# Reading a Nanobody Interface, One Design at a Time

Target, an Rrf2 family transcriptional regulator: MKKISSRFSMAVHILSLIALSPSSSTSDVIAGSVQTNPVIIRRIIGQLKKAGLVGVRAGVGGTYLLKELDEITLLDLYKAVEVVEDDELFNFHDHPNPKCPVGANIESVFRTKMLQAQSAMEQELAQVTLDQLVSELTEKMAHK

Starting design, a nanobody, with residues counted straight along the chain: EVQLVESGGGLVQAGGSLRLSCVASGITIENRIYAWYRQPPGNERDWVATIGPSSTLYADSVKGRFTVSRDNAKNTLYLQMNSLEPEDTATYYCWDISKQIWGQGTLVTVSS

The two are predicted to dock like this:
Amino acid sequence: MKKISSRFSMAVHILSLIALSPSSSTSDVIAGSVQTNPVIIRRIIGQLKKAGLVGVRAGVGGTYLLKELDEITLLDLYKAVEVVEDDELFNFHDHPNPKCPVGANIESVFRTKMLQAQSAMEQELAQVTLDQLVSELTEKMAHK
Amino acid sequence: EVQLVESGGGLVQAGGSLRLSCVASGITIENRIYAWYRQPPGNERDWVATIGPSSTLYADSVKGRFTVSRDNAKNTLYLQMNSLEPEDTATYYCWDISKQIWGQGTLVTVSS
Repeated sequence: MKKISSRFSMAVHILSLIALSPSSSTSDVIAGSVQTNPVIIRRIIGQLKKAGLVGVRAGVGGTYLLKELDEITLLDLYKAVEVVEDDELFNFHDHPNPKCPVGANIESVFRTKMLQAQSAMEQELAQVTLDQLVSELTEKMAHK
Repeated sequence: EVQLVESGGGLVQAGGSLRLSCVASGITIENRIYAWYRQPPGNERDWVATIGPSSTLYADSVKGRFTVSRDNAKNTLYLQMNSLEPEDTATYYCWDISKQIWGQGTLVTVSS
């Protein structure tokens, strides 16, 4: 299984930075902190904007939050930046042999287990707010 | 409706002290994160200090001279400013990080 996309971790980093530094939230400043290409930062910001989590100022620019930190969960960020077709994280291989008892039934059995695993992950992400994460981050910054 | 109201600004001579207050209404400050910013005339807002539930952070330019604190019973944040210099002249704002809201500001003028 390949690694899950770093878009989610970058989205968390981006929003935390915007929350803590309201006067310096251009794509170039954010890209310097994340240490990635500004094009990738703008793409992620576009996804967050489409999800209603951020706005972008015209002109000199800058990204700002559209919701209070306690109204934003890690699940909201995950769903905003991770493309999951038909709300399913895992794909199933095509065309198992219907004349084989295993081939005829494997998708139904396996899909149930995959959906249970995905639901458990999503429940954990929904319990963590950006407010909680930023509060913990601020305390770690004070102990450096 | 959540509001932050700064007060305590004024004119003070260099070397003097001043205590700013930020009174919150519509929200309880306990266990929340607040920051003080200042905007010198003709300049952008600069970070001064942050107070979290159990920690404080200061900009290098104010360390040892400024102290941020809170009084939960009065729902008020304080910024104690000692050894003031003309460079500390600015409008001072408090900022609620979770709500992303600013107060209206209070002007501090330090004369030489």

Every structure and every binding outcome here is computed, not measured in an experiment.

## 1. S55->N + K99->H

Start with the starting design as the baseline. In the binder's CDR2, S55 sits lightly against T138, E139 and A142 on a target helix. In CDR3, K99 packs against the target's E68 and forms a salt bridge with it. Is the S55->N + K99->H variant worth pursuing for binding?

Result: No, it is predicted to bind far worse, so the baseline stays. The model doesn't settle on a placement for this binder, so no new contacts can be read. One likely factor is charge: histidine is mostly neutral at ordinary pH, making it a weaker partner than lysine for the acidic E68.

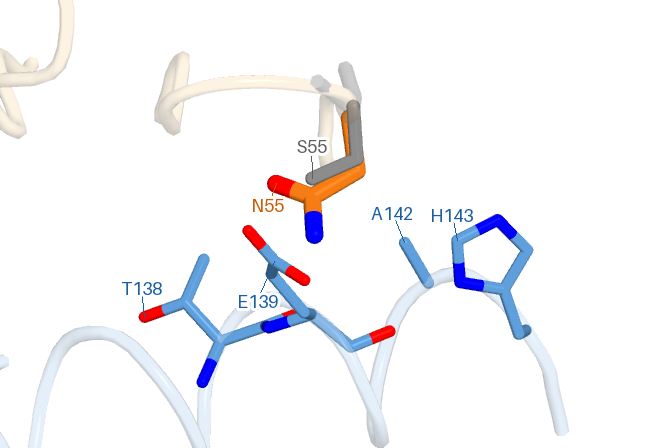
S55->N in close-up, old side chain gray and new one orange, with target residues T138, E139, A142 and H143 in blue. In every panel, a dashed line is a polar contact in that particular model; the text follows the consensus of the predictions, so the two can differ.

## 2. S54->R + L57->Y + S98->D

In the baseline's CDR2, S54 hydrogen-bonds to the target's E139 and L57 packs on M141 and A142. In CDR3, S98 pairs backbone to backbone with the target's L69 and also hydrogen-bonds to D131. Is this triple swap expected to keep, gain or lose binding?

Result: Likely to lose binding, and by a large margin. The baseline is unchanged. Again the predicted complex is too uncertain to show what the new residues touch. S98->D probably hurts, since it brings a negative charge to a spot facing the target's own acid, D131.

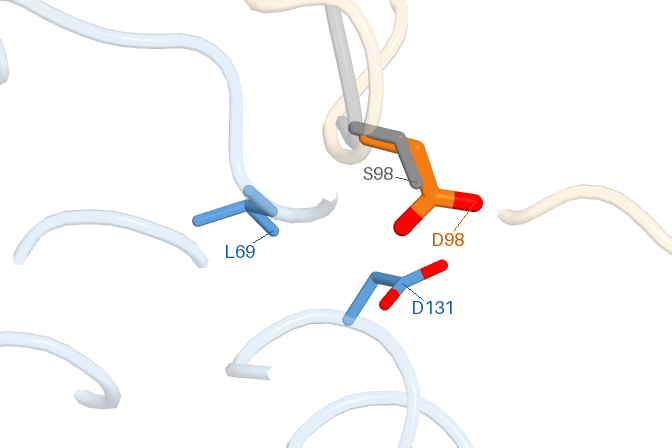
S98->D in close-up, with target residues L69 and D131.

## 3. S55->D + L57->Y + S98->T

Here L57->Y returns with different partners. The baseline's S55 only grazes T138, E139 and A142, L57 packs on M141 and A142, and S98 bonds to L69 and D131. Threonine keeps serine's hydroxyl but adds a methyl group. Could S55->D + L57->Y + S98->T boost the binder's hold on the target?

Result: No, it is predicted to weaken binding greatly, and the baseline holds. No dependable arrangement emerges for the swapped residues. A plausible contributor is D55, an acid placed close to the target's acidic E139. The three swaps can't be judged separately.

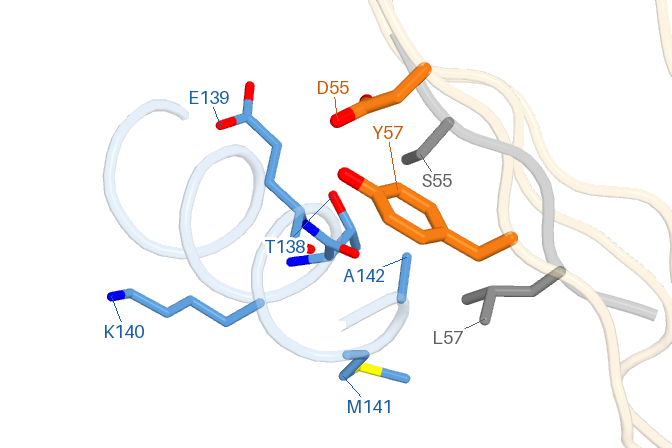
L57->Y and S55->D in close-up, with target residues T138, E139, K140, M141 and A142.

## 4. I33->L + S55->K + I97->A

The baseline's I33, in CDR1, packs on V134 and S135 of a target helix. I97, in CDR3, packs on A19 of another. S55 makes only slight contact near E139, where a lysine would bring a positive charge. Weaker or stronger: the binder with I33->L + S55->K + I97->A?

Result: Weaker, by a large predicted margin, so nothing is carried forward. The binding position can't be pinned down. I97->A may contribute, because alanine offers much less greasy surface than isoleucine. The extra charge at 55, whatever it does, isn't enough to rescue the set.

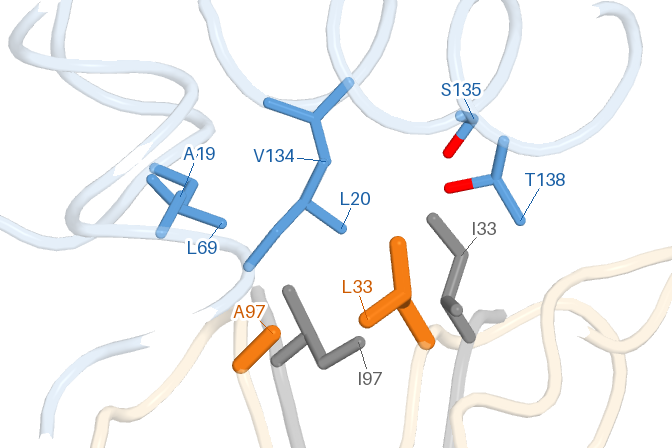
I33->L and I97->A in close-up, with target residues A19, L20, L69, V134, S135 and T138.

## 5. P53->H + S98->M + Q100->R

In the baseline, P53 of CDR2 lies loosely near S135 and E139. S98 bonds to L69 and D131, while Q100, also in CDR3, packs on the target's L65 and L69. After P53->H + S98->M + Q100->R, how well does this binder bind?

Result: Probably much less well than before, and the baseline stays in place. The model gives no trustworthy view of the new contacts. One plausible problem is S98->M: methionine has no hydroxyl with which to replace serine's hydrogen bond to D131. Q100->R can't be judged from this mixture.

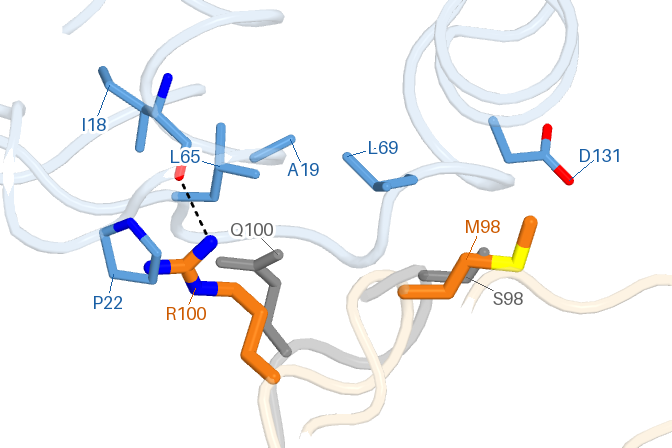
Q100->R and S98->M in close-up, with target residues I18, A19, P22, L65, L69 and D131.

## 6. I33->M + S54->E + L57->I

Three familiar positions change together. The baseline's I33 packs on V134 and S135, S54 hydrogen-bonds to E139, and L57 packs on M141 and A142. The glutamate would put an acid near E139. Would I33->M + S54->E + L57->I make the binder better?

Result: Probably, yes, and this design becomes the new baseline. M33 keeps the contacts with V134 and S135. I57 still packs on M141 and A142 and adds T138. E54 bonds to E139 through its backbone, as does the unchanged S55, and P53 now packs on E139. The fuller set of CDR2 contacts may explain the predicted gain, but no single swap can claim it.

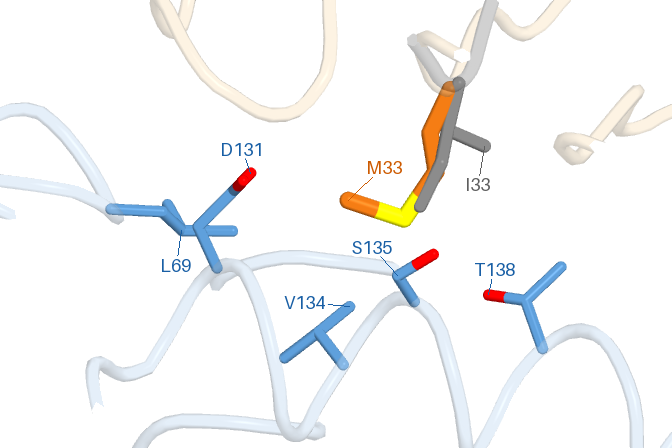
I33->M in close-up, with target residues L69, D131, V134, S135 and T138.

## 7. G52->L + S55->D + T56->S

All three swaps fall in CDR2 of the new baseline. G52 lightly touches T138 and E139, S55 hydrogen-bonds to E139 through both backbone and side chain, and T56 brushes A142. Is the G52->L + S55->D + T56->S variant worth pursuing for binding?

Result: No, it is predicted to bind worse, so the baseline remains. L52 packs on T138 and D55 on A142, but both of residue 55's bonds to E139 disappear, along with E54's backbone bond and P53's packing. Repulsion between D55 and E139 is a reasonable explanation. S56 has no lasting contact.

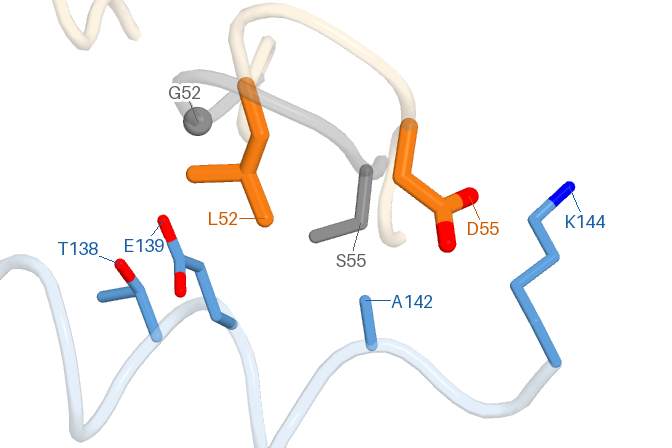
S55->D and G52->L in close-up, with target residues T138, E139, A142 and K144.

## 8. S98->I + K99->Y

These neighbors sit in CDR3. The baseline's S98 bonds to L69 by backbone and also to D131, while K99 packs on E68 and forms a salt bridge with it. Is S98->I + K99->Y expected to keep, gain or lose binding?

Result: Likely to lose binding, by a lot, leaving the baseline in place. I98 retains the backbone pairing with L69 and packs on L69 and D131, but can't hydrogen-bond through its side chain. Y99 still packs on E68 without the salt bridge. Losing these polar and charged links probably outweighs the added bulk.

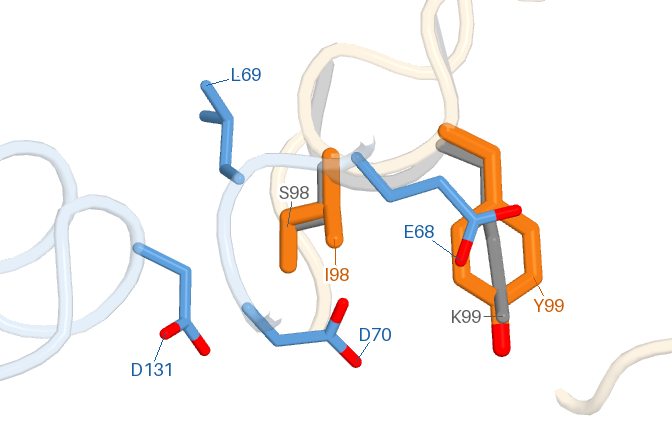
S98->I and K99->Y in close-up, with target residues E68, L69, D70 and D131.

## 9. S55->A + S98->G

This design trims two serines. In the baseline, S55 makes backbone and side-chain hydrogen bonds to E139, and S98 bonds to L69 and D131. Could S55->A + S98->G boost binding to the target?

Result: No, binding is predicted to drop, so both serines stay. A55 packs on E139 but makes neither hydrogen bond. G98 keeps its backbone pairing with L69 and loses D131. The likely reason is simple: neither alanine nor glycine has a hydroxyl.

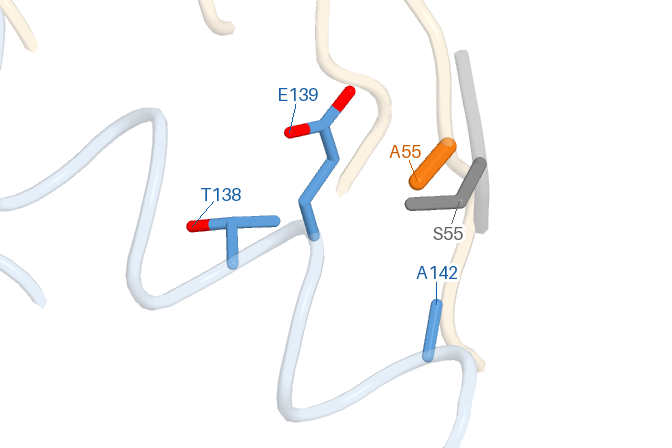
S55->A in close-up, with target residues T138, E139 and A142.

## 10. S55->K + I57->M + I97->L

In the baseline, S55 bonds to E139, I57 packs on T138, M141 and A142, and I97 packs on L20. The last two swaps exchange one greasy side chain for another. Weaker or stronger: the binder with S55->K + I57->M + I97->L?

Result: Weaker, with a large predicted drop, and the baseline stands. The new side chains have no reliably predicted positions. Since the other two swaps stay greasy, the change of character at S55 is one suspect, though the set doesn't isolate it.

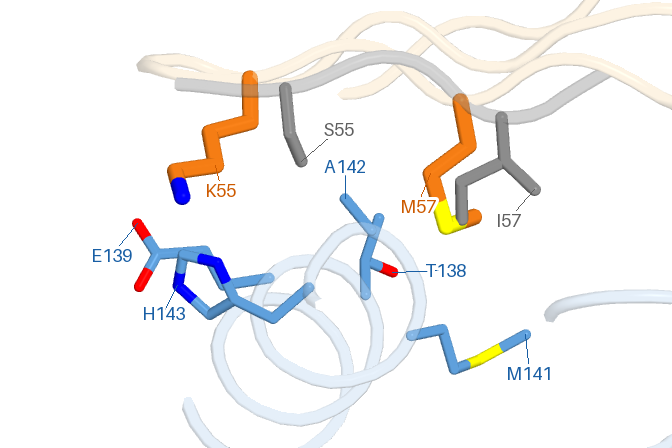
S55->K and I57->M in close-up, with target residues T138, E139, M141, A142 and H143.

## 11. P53->A + Q100->R

Q100->R comes back in new company. The baseline's P53 packs on E139. Q100's side chain hydrogen-bonds to the backbone of A19 and packs on L65 and L69. After P53->A + Q100->R, how well does this binder bind?

Result: Probably better than before, so this is now the baseline. R100 reaches the backbone of I18, A19 and S21 with hydrogen bonds and packs on A19 and L65. A53 bonds to E139 through its own backbone, and W95 gains contact with L20 and S21. Some contacts are lost, including K99's packing on E68. Arginine's long, polar side chain may be what allows the extra bonds, but the two swaps share the credit.

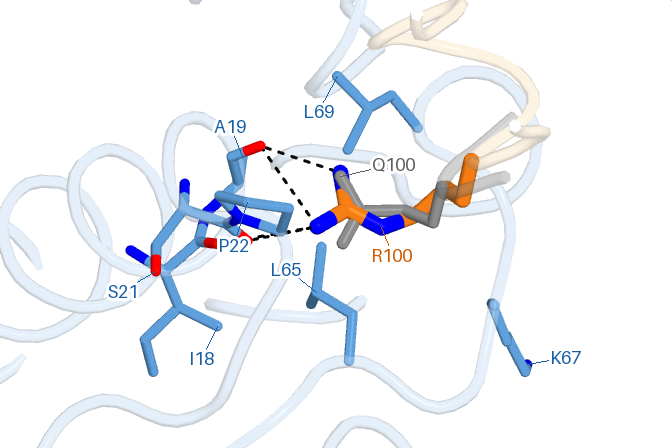
Q100->R in close-up, with target residues I18, A19, S21, P22, L65, K67 and L69.

## 12. T50->G + E54->R

The baseline's T50 barely meets T138, while E54 bonds to E139 through its backbone. An arginine at 54 would place a positive charge near that acid. Would T50->G + E54->R make the binder better?

Result: Probably not; it looks far worse, and the baseline is kept. R54 preserves the backbone bond to E139, and G50 loses only a faint contact. These changes don't explain so large a predicted drop.

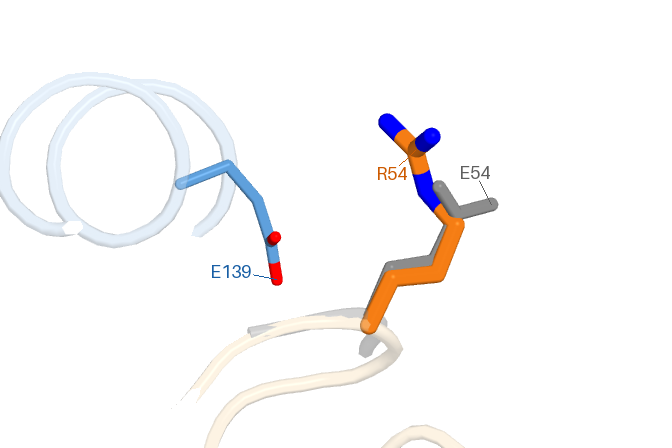
E54->R in close-up, with target residue E139.

## 13. T50->K + G52->R + R100->T

Two CDR2 positions with light contacts, T50 near T138 and G52 near T138 and E139, become positively charged. In CDR3, R100 gives up its bonds to the backbone of I18, A19 and S21 and its packing on A19 and L65. Is this variant worth pursuing for binding?

Result: No, it is predicted to bind far worse, so the baseline doesn't move. Its docking position is unresolved. Threonine is much shorter than arginine and probably can't span the same group of backbone contacts.

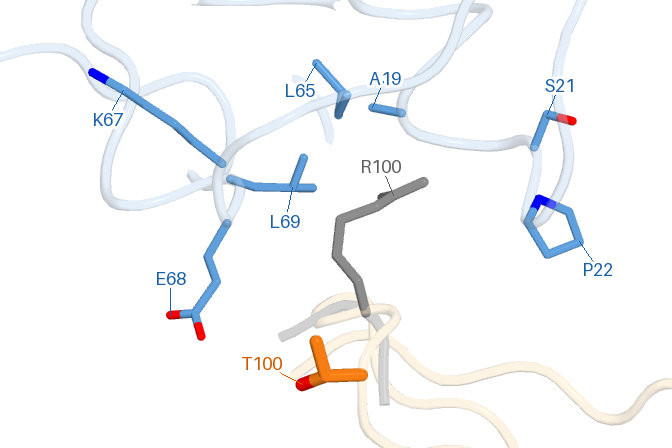
R100->T in close-up, laid onto the earlier design's pose, with target residues A19, S21, P22, L65, K67, E68 and L69.

## 14. M33->L + W95->Y + R100->Y

The baseline's M33 packs on V134 and S135, W95 packs on L20, S21 and P22, and R100 bonds to the backbone of I18, A19 and S21. Two tyrosines would add aromatic surface with a hydroxyl. Is this triple swap expected to keep, gain or lose binding?

Result: Likely to lose binding heavily, and the baseline is retained. L33 adds T138 to its contacts. Y95 bonds to A19's backbone but packs only on P22. Y100 packs on P22, Y64 and L65, with one backbone partner, L65, instead of three. Losing arginine's wider bonding is a likely cost.

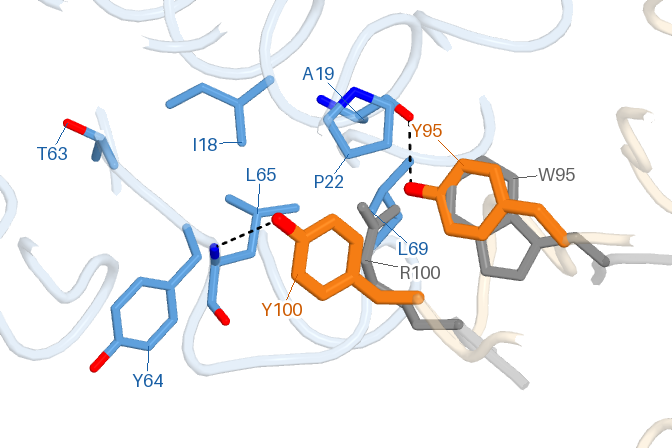
R100->Y and W95->Y in close-up, with target residues I18, A19, P22, T63, Y64, L65 and L69.

## 15. E54->D + I57->T

Aspartate keeps glutamate's charge on a shorter side chain. Threonine is smaller and more polar than isoleucine. In the baseline, E54 bonds to E139 by backbone and I57 packs on M141 and A142. Could E54->D + I57->T boost binding?

Result: No, a sharp loss of binding is predicted, so the baseline persists. The modelled complex is too unsettled to list new contacts. I57->T may be costly because it gives up greasy surface beside M141 and A142.

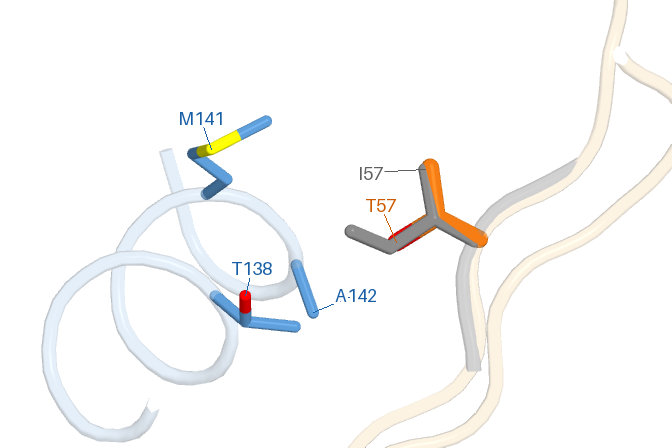
I57->T in close-up, laid onto the earlier design's pose, with target residues T138, M141 and A142.

## 16. S55->L + I57->V

The baseline's S55 bonds to E139 through backbone and side chain and packs on it too. I57 packs on M141 and A142; valine is similar but smaller. Weaker or stronger: the binder with S55->L + I57->V?

Result: Weaker, by a large predicted margin, with no change of baseline. The model can't place the pair with confidence. Leucine's side chain can't hydrogen-bond to E139, which is a likely part of the loss.

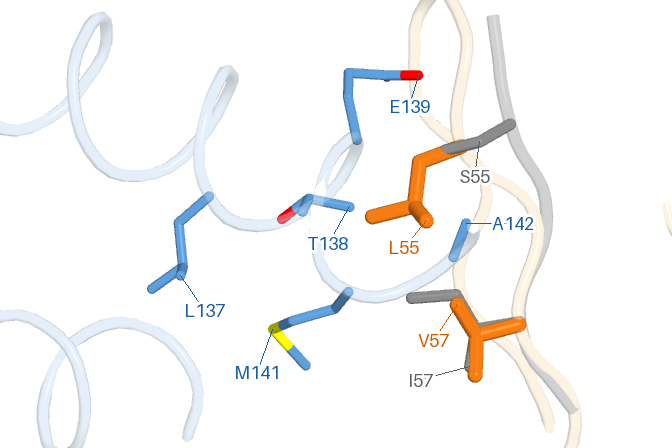
S55->L and I57->V in close-up, laid onto the earlier design's pose, with target residues L137, T138, E139, M141 and A142.

## 17. A53->Y + I97->F

Both swaps add an aromatic ring. The baseline's A53 bonds to E139 through its backbone, and I97 lies only lightly against A19 and L69. After A53->Y + I97->F, how well does this binder bind?

Result: Probably far less well than before, so the baseline stays. Y53 keeps the backbone bond, F97 packs on L20, and K99 packs on E68. Meanwhile W95 loses L20, S55 stops packing on E139, and M33 trades S135 for T138. The added bulk may disturb its neighbors.

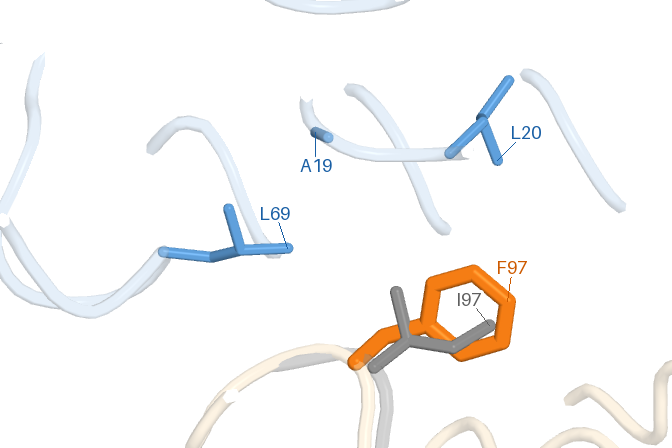
I97->F in close-up, with target residues A19, L20 and L69.

## 18. G52->S + I97->L + R100->K

The baseline's G52 and I97 make light contacts, with T138 and E139 and with A19 and L69. R100 bonds to the backbone of I18, A19 and S21. Lysine would keep its positive charge. Would G52->S + I97->L + R100->K make the binder better?

Result: Probably not; it looks far worse, and the baseline is left as it was. S52 gains packing on T138 and a hydrogen bond to E139, while L97 still touches only lightly. K100 bonds just to L65's backbone and packs there, and W95 loses L20 and S21. Charge alone probably doesn't replace arginine's broader bonding.

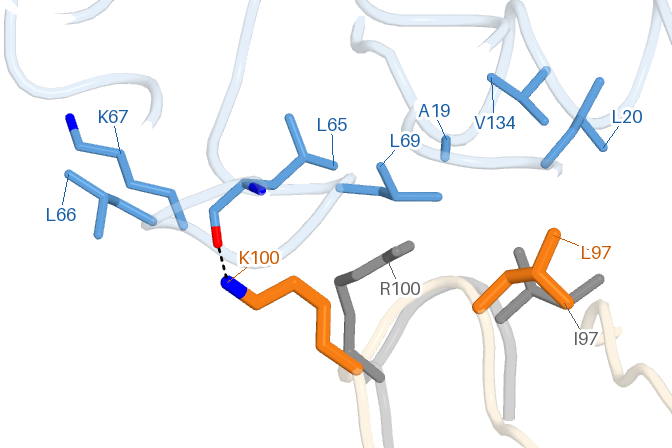
R100->K and I97->L in close-up, with target residues A19, L20, L65, L66, K67, L69 and V134.

## What this target wants from a binder

The best design is the one from section 11, predicted to bind far better than the start. It carries I33->M, P53->A, S54->E, L57->I and Q100->R: EVQLVESGGGLVQAGGSLRLSCVASGITIENRMYAWYRQPPGNERDWVATIGAESTIYADSVKGRFTVSRDNAKNTLYLQMNSLEPEDTATYYCWDISKRIWGQGTLVTVSS

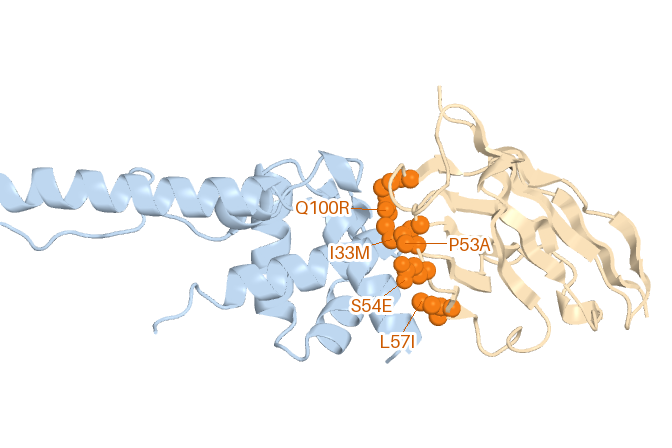
The whole final complex, target pale blue and binder pale orange, with the side chains that differ from the start as orange spheres.

The predictions favor a binder that addresses two areas of the target. Along the helix from V134 to A142, M33 and I57 supply greasy contact, while A53, E54 and S55 bond to E139. Around I18 to P22 and L65 to L69, the work falls to W95, S98, K99 and R100, with framework residues Y37 and W102 packing on P22.

Small, hydroxyl-bearing serine looks best at 55 and 98: every replacement tried there belongs to a losing design. Lysine at 99 suits acidic E68, and neither histidine nor tyrosine appears in a winner. At 57, isoleucine is favored over the tyrosine, methionine, threonine and valine tried. At 100, arginine is favored for its reach to several backbone partners, though it also appears in a losing set, so its surroundings may matter.

The predictions advise against acids at 55 or 98, where E139 and D131 wait, and against assuming that extra bulk or positive charge helps. E54 is a useful caution: its predicted bond comes from the backbone, so its acidic side chain has no proven role. Because every design combines swaps, these are preferences for whole sets, not verdicts on single residues.